A binder for this site on a bacterial cupin had to cover exposed aromatic side chains while also satisfying the charged groups, amides and backbone around them. Burying a ring is generally favorable, whereas burying a polar group costs it its water and calls for a new partner.

The cupin sequence was: MKATIKYFDKAQEYYFQEGCFITEVSNSSDDEGLSIVQARVEPGRTTAWHFLTESVERYVILEGCGEVELGKQEISRVKAGDVVIIPAGMLQRITNNGKQDLKFLAICSPRFKTESYREG

The starting binder was a nanobody (VHH): QVQLQESGGGLVQAGGSLRLSCAASGSSVSSLNLGWYRQAPGKLRELVAAIVISGTIGYADSVKGRFTISRDNAKNTVYLQMNSLKAEDTAVYYCNAVLFSSDGVQQYWGQGTQVTVSS

Backbone model:
Amino acid sequence: MKATIKYFDKAQEYYFQEGCFITEVSNSSDDEGLSIVQARVEPGRTTAWHFLTESVERYVILEGCGEVELGKQEISRVKAGDVVIIPAGMLQRITNNGKQDLKFLAICSPRFKTESYREG
Amino acid sequence: QVQLQESGGGLVQAGGSLRLSCAASGSSVSSLNLGWYRQAPGKLRELVAAIVISGTIGYADSVKGRFTISRDNAKNTVYLQMNSLKAEDTAVYYCNAVLFSSDGVQQYWGQGTQVTVSS
């Protein structure tokens, strides 16, 4: 792996299956150990239930507030600065019940691969 | 490489309808997350409608009930049926495709097609 810079480019944001917007920051075979995206959930939206088969996923909350549900358990509130750590195989979803975008980094180890994503 | 070609834009009166088409080549539309975005002058590009690989569809709140996204796998084409058009729908409309691979995410955009809604 060579030292490199992955520049954030909001123009590359796209809509993803779980019902949120994704801006990929780093996810390539040059770094199999970890991937990083920014997720943006619009006010009033809830992401679809899903889990990852091969990766631990971490939400690092950047802006806004959210209500996260893990393993279909009770709702937990999170705000900017909080980190949600989600083991492989655990069902997850997050709701933005605020008036502003909820933005967080989603950090997967090992890196996210599409075949790891399962709807729940 | 995926290539996208939009067509069907034009001038239409408020309350009218248009159907946008986006012909894809280089990959099957059944293997892509597809979307229509629009950009009005001085504004950021925004999602209008998306259809993902699984067939799940999302719409912007401002177009729900008026616009319909669909795909035709045999013609390798994605459509946006726009009904009950309003002046605020005036924008350049872009087709977007997202290809997921083992080496990451690749995005492809069409050239855009102008939709102008007159009162």

Residues were numbered sequentially along each chain, not by an antibody scheme. All structures and effects described here were computed predictions, and binding was never measured.

G58Y+Q107N was predicted to boost binding greatly over the starting design, and became the current lead. In CDR2, Gly58 had only grazed target Tyr15, whereas Tyr58 lay against target Tyr15, Phe21 and Arg45 and hydrogen-bonded to Glu42. In CDR3, the shorter Asn107 kept the bond to the backbone of target Gln12 but left Tyr14, and binder Asn33 lost its bond to target Gln17. Filling the space beside the glycine plausibly helped, although this mutant did not separate the two mutations.

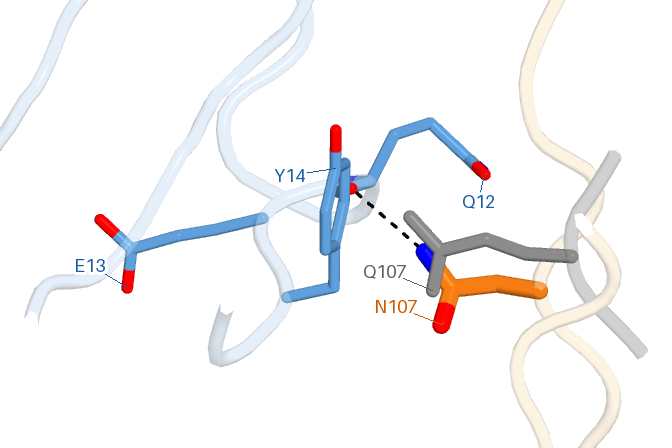
Q107N beside target Gln12, Glu13 and Tyr14, with the old side chain in gray, the new one in orange and target residues in blue. Each close-up shows one of several predicted models, with close polar atoms joined by dashes; a bond that most other predictions lack is treated as absent in the text.

Y58L+D103E brought a large predicted loss. Leu58 retained target Tyr15 but gave up Phe21, Glu42 and Arg45, and the backbone of binder Tyr59 lost its bond to that arginine. In CDR3, Asp103 had hydrogen-bonded to target Ser29, while Glu103 merely brushed Arg111. New hydrogen bonds elsewhere evidently did not compensate.

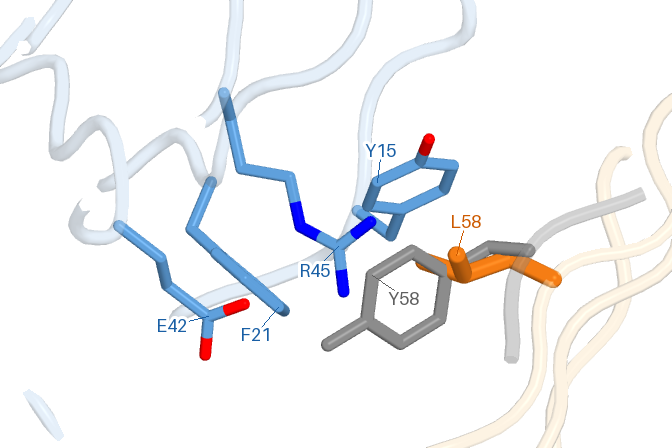
Y58L with target Tyr15, Phe21, Glu42 and Arg45.

Y58F was predicted to weaken binding sharply. Without its hydroxyl, the ring still met target Tyr15 and Arg45 but lost Phe21 and the bond to Glu42. The backbone bond from binder Tyr59 disappeared again. This single mutation suggested that the hydroxyl both engaged the carboxylate and held the ring and its neighbor in place.

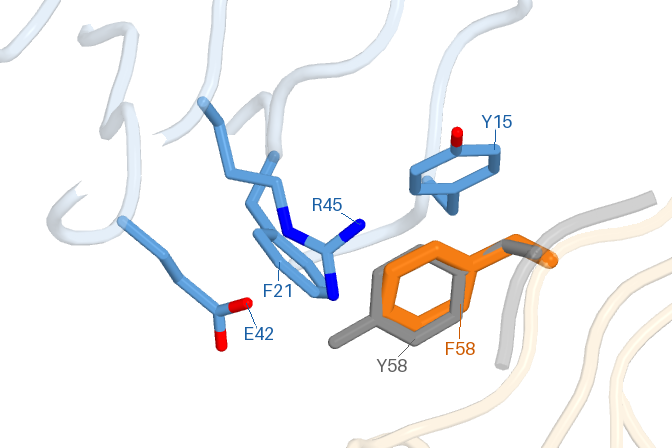
Y58F among target Tyr15, Phe21, Glu42 and Arg45.

With V98F+G104N, both in CDR3, the modelled interface deteriorated badly. Phe98 rested on target Tyr14 as valine had, and Asn104, like glycine, scarcely reached target Glu24 and Asn27. Binder Val52 lost contact with target Tyr15, and binder Asn107 its bond to target Gln12. Added bulk at either position may have shifted the binder.

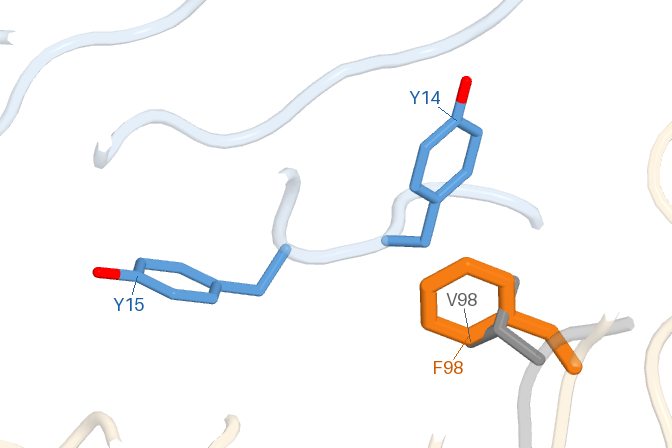
V98F next to target Tyr14 and Tyr15.

Y59H+S102Y left predicted binding about the same. His59 in CDR2 and Tyr102 in CDR3 preserved the bonds to target Arg45 and Arg111, respectively, probably because these came from the binder's backbone. Tyr102 also contacted target Ser29 and hydrogen-bonded to Glu32, but the pair offered no net benefit and was not kept.

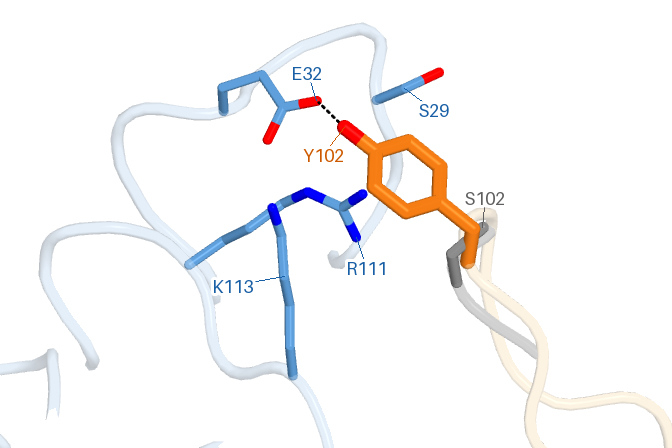
S102Y with target Ser29, Glu32, Arg111 and Lys113.

S102Q+D103S was expected to have little effect on affinity. Gln102 lost the backbone bond to target Arg111 and only skimmed Glu115, while Ser103 let go of target Ser29. These polar contacts seemed to be worth little, perhaps because water could replace them.

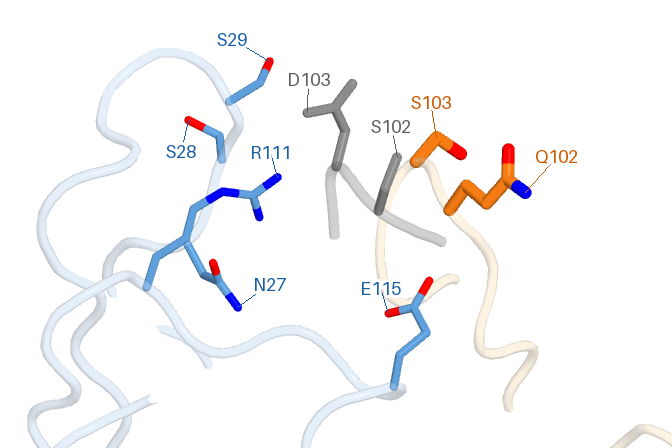
S102Q+D103S near target Asn27, Ser28, Ser29, Arg111 and Glu115.

T56D+V98I was predicted to diminish binding. In CDR2, Thr56 had made no lasting contact, but Asp56 put a negative charge near target Glu119. Ile98 stayed against target Tyr14 with an extra carbon. Repulsion was a plausible cause, though crowding at position 98 could not be excluded.

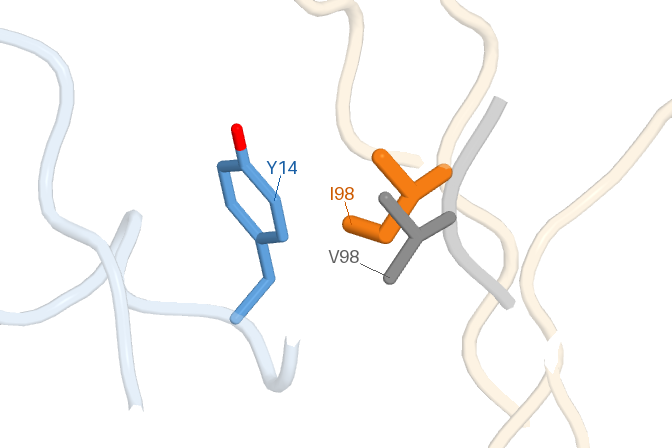
V98I beside target Tyr14.

D103L produced no appreciable predicted change. Leucine gave up the bonds to target Ser29 without finding another partner, and binder Ser102 lost its backbone bond to target Arg111. This supported the view that this stretch of CDR3 contributed little.

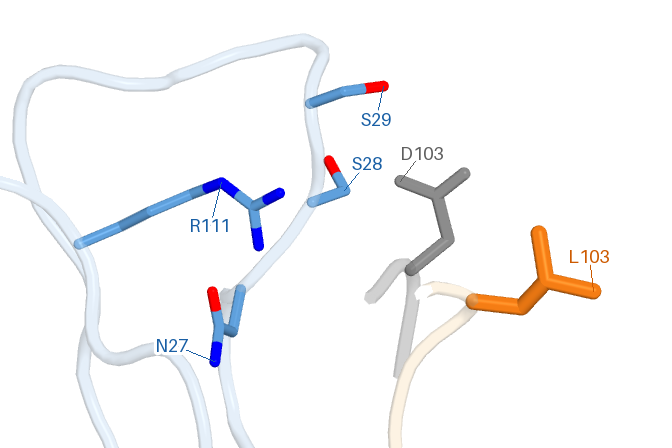
D103L near target Asn27, Ser28, Ser29 and Arg111.

V105L was expected to reduce affinity substantially. Val105 in CDR3 had fitted against both Tyr14 and Glu24 of the target, and leucine kept only Tyr14. The longer side chain was probably too large for that space.

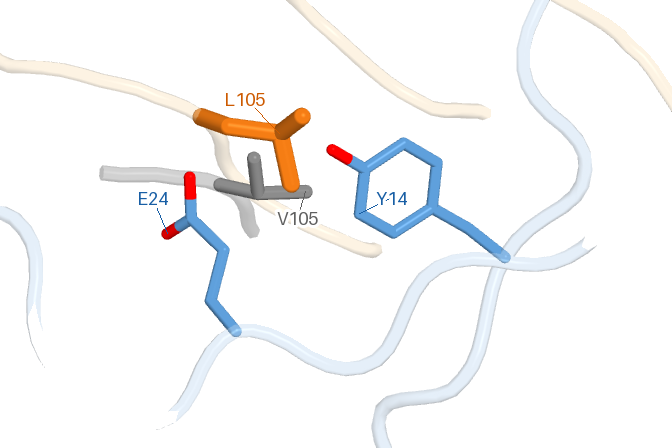
V105L with target Tyr14 and Glu24.

Y58S+V105L gave a large predicted loss. Ser58 touched only target Tyr15, and Leu105 again lacked the contact with target Glu24. Binder Tyr59 lost its bond to target Arg45, and binder Phe100 came away from target Tyr14. New framework bonds to the target backbone did not offset the changes at these two sensitive positions.

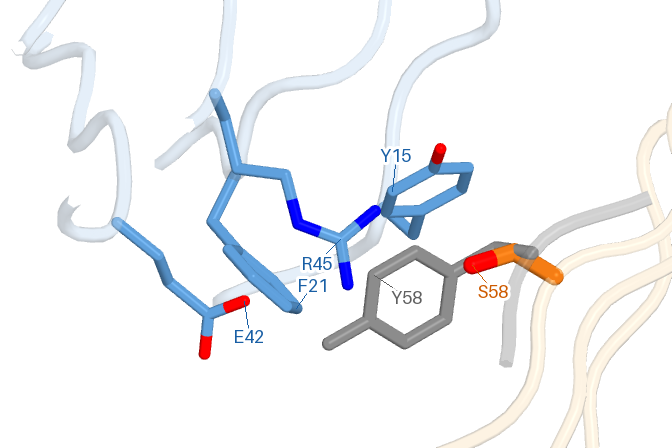
Y58S with target Tyr15, Phe21, Glu42 and Arg45.

S102K was predicted to leave binding essentially unchanged. The backbone bond to target Arg111 gave way to a glancing contact, so that bond again appeared dispensable.

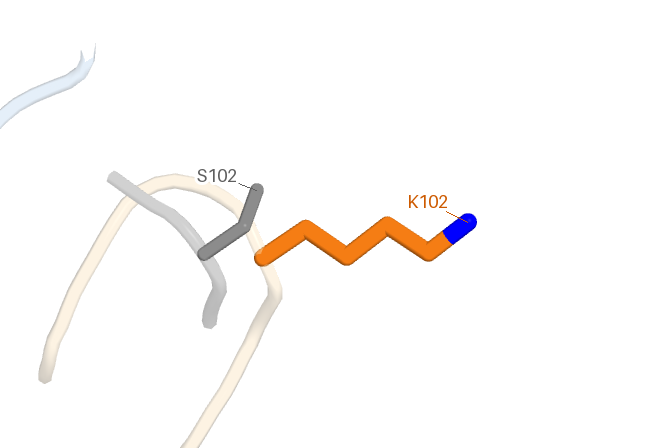
S102K, with no target residue near enough to be drawn.

V105A was predicted to strengthen binding and was carried into the current lead. Ala105 still met target Tyr14, and its backbone now hydrogen-bonded to target Glu24. A smaller side chain probably let the main chain approach the carboxylate, consistent with alanine faring better than valine and leucine much worse.

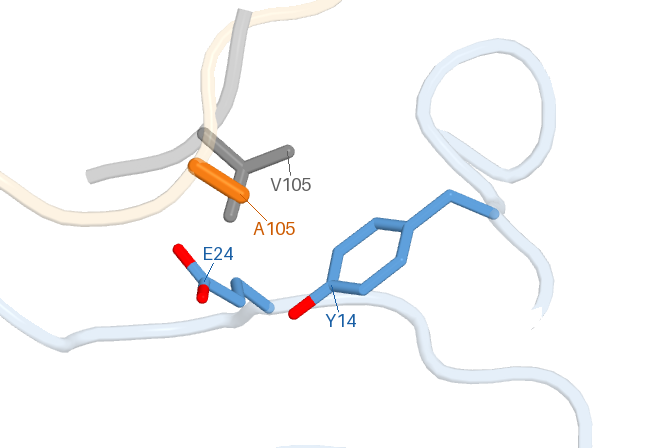
V105A with target Tyr14 and Glu24.

With V52T+D103S, the modelled interface was about as good as that of the current lead, so neither mutation was kept. In CDR2, Thr52 preserved valine's contacts with target Tyr15 and Gln17. Binder Asn33 gained a bond to the backbone of target Tyr15, and binder Thr56 reached target Gln17. Meanwhile, CDR3 lost its bonds to target Ser29 and Arg111, and binder Lys64 approached the like-charged target Arg45.

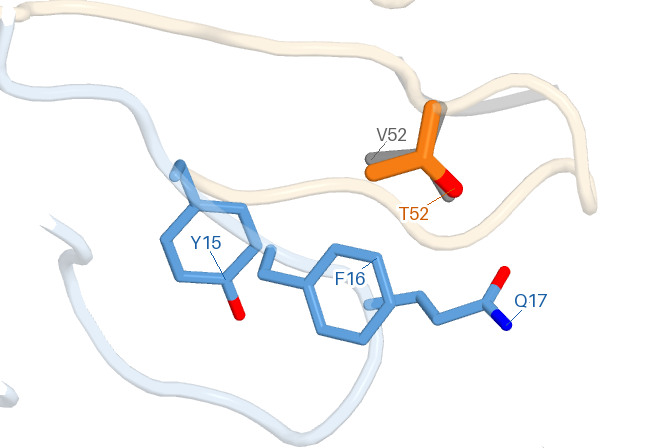
V52T beside target Tyr15, Phe16 and Gln17.

V52T+S54T was expected to enhance affinity, and both mutations joined the current lead. Thr52 again lay against target Tyr15 and Gln17. Nearby, Ser54 had brushed target Gln17, and Thr54 touched it and Glu119 only lightly. The clearer change was in CDR1, where Asn33 hydrogen-bonded to both target Gln17 and the Tyr15 backbone. The threonines may have helped organize this polar patch, but neither was tested alone.

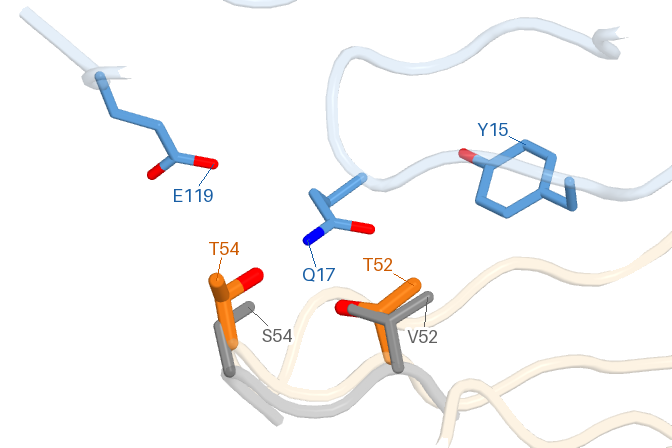
V52T+S54T with target Tyr15, Gln17 and Glu119.

V29I+Q106E brought neither a predicted gain nor a loss. Binder positions 29 in CDR1 and 106 in CDR3 had no persistent contact with the target before or after mutation.

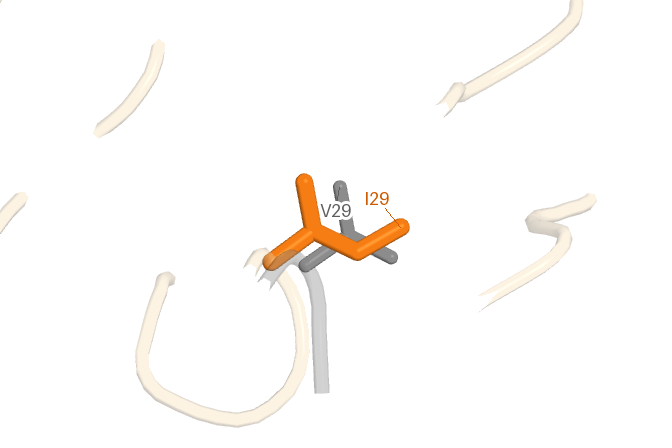
V29I, with no target residue within drawing range.

S28T+V29I left the expected affinity much as it was. Both CDR1 positions remained out of sustained contact with the cupin, so their added carbons presumably had nothing to cover.

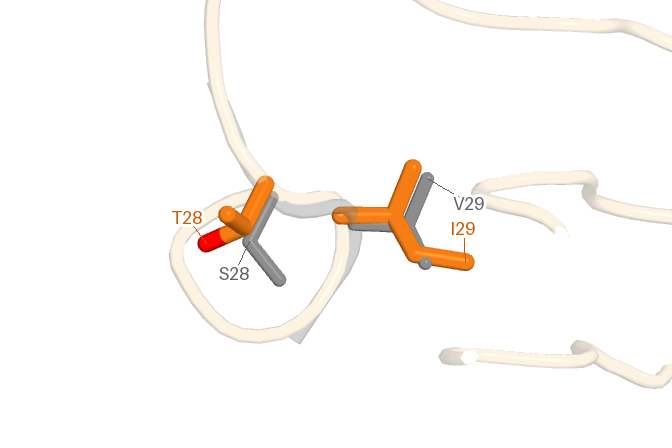
S28T+V29I, with no target residue close enough to show.

F100Y was predicted to diminish binding severely. This CDR3 ring kept its contacts with target Tyr14, Phe16 and Thr114 and added a hydrogen bond to Tyr14. Further bonds appeared elsewhere, but binder Asn33 lost its bond to target Gln17, as did binder Tyr59 to target Arg45. The contacts did not readily explain so large a loss; the hydroxyl may have been costly to bury or may have displaced the binder.

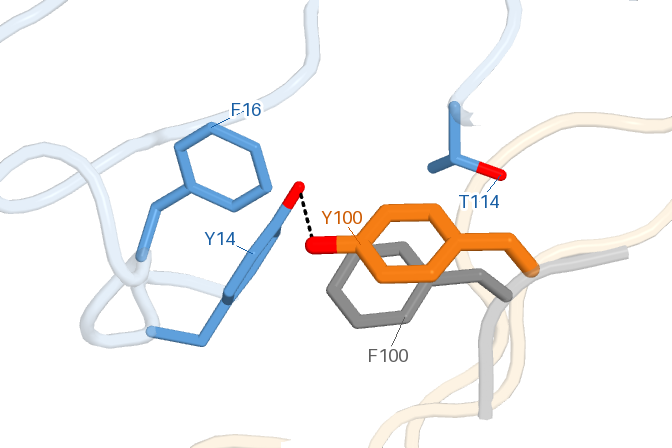
F100Y among target Tyr14, Phe16 and Thr114.

The best design overall carried V52T+S54T+G58Y+V105A+Q107N, with a confidently modelled interface and a large predicted gain over the start.

Its sequence was: QVQLQESGGGLVQAGGSLRLSCAASGSSVSSLNLGWYRQAPGKLRELVAAITITGTIYYADSVKGRFTISRDNAKNTVYLQMNSLKAEDTAVYYCNAVLFSSDGAQNYWGQGTQVTVSS

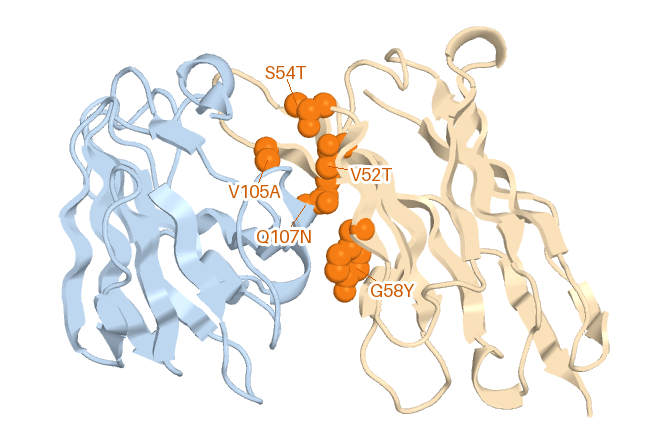
The final complex, with the target in pale blue, the binder in pale orange and side chains that differ from the start as orange spheres.

The predictions favored a binder that covered two aromatic patches and paired with their polar edges. At target Tyr15 and Phe21, the clearest preference was for binder Tyr58, whose hydroxyl reached target Glu42; every mutant that replaced it fared far worse. Binder Leu47, Ala50 and Thr52 completed that cover, while the Tyr59 backbone and an Asp61 salt bridge held target Arg45. Threonines at binder positions 52 and 54 were favored as a pair, with Asn33 bonding nearby. Asn33, Leu47, Ala50 and Asp61 were never varied, so their importance remained untested.

Around target Tyr14 and Phe16, the predictions favored phenylalanine at binder position 100 and a small alanine at 105. Valine was the safest choice at 98, although larger residues there were tried only alongside other mutations. The changes to avoid were a hydroxyl on Phe100, bulk at 105 and, less certainly, a negative charge at 56 near target Glu119. Binder positions 28, 29, 59, 102, 103 and 106 tolerated substitution, but showed no predicted gain from it.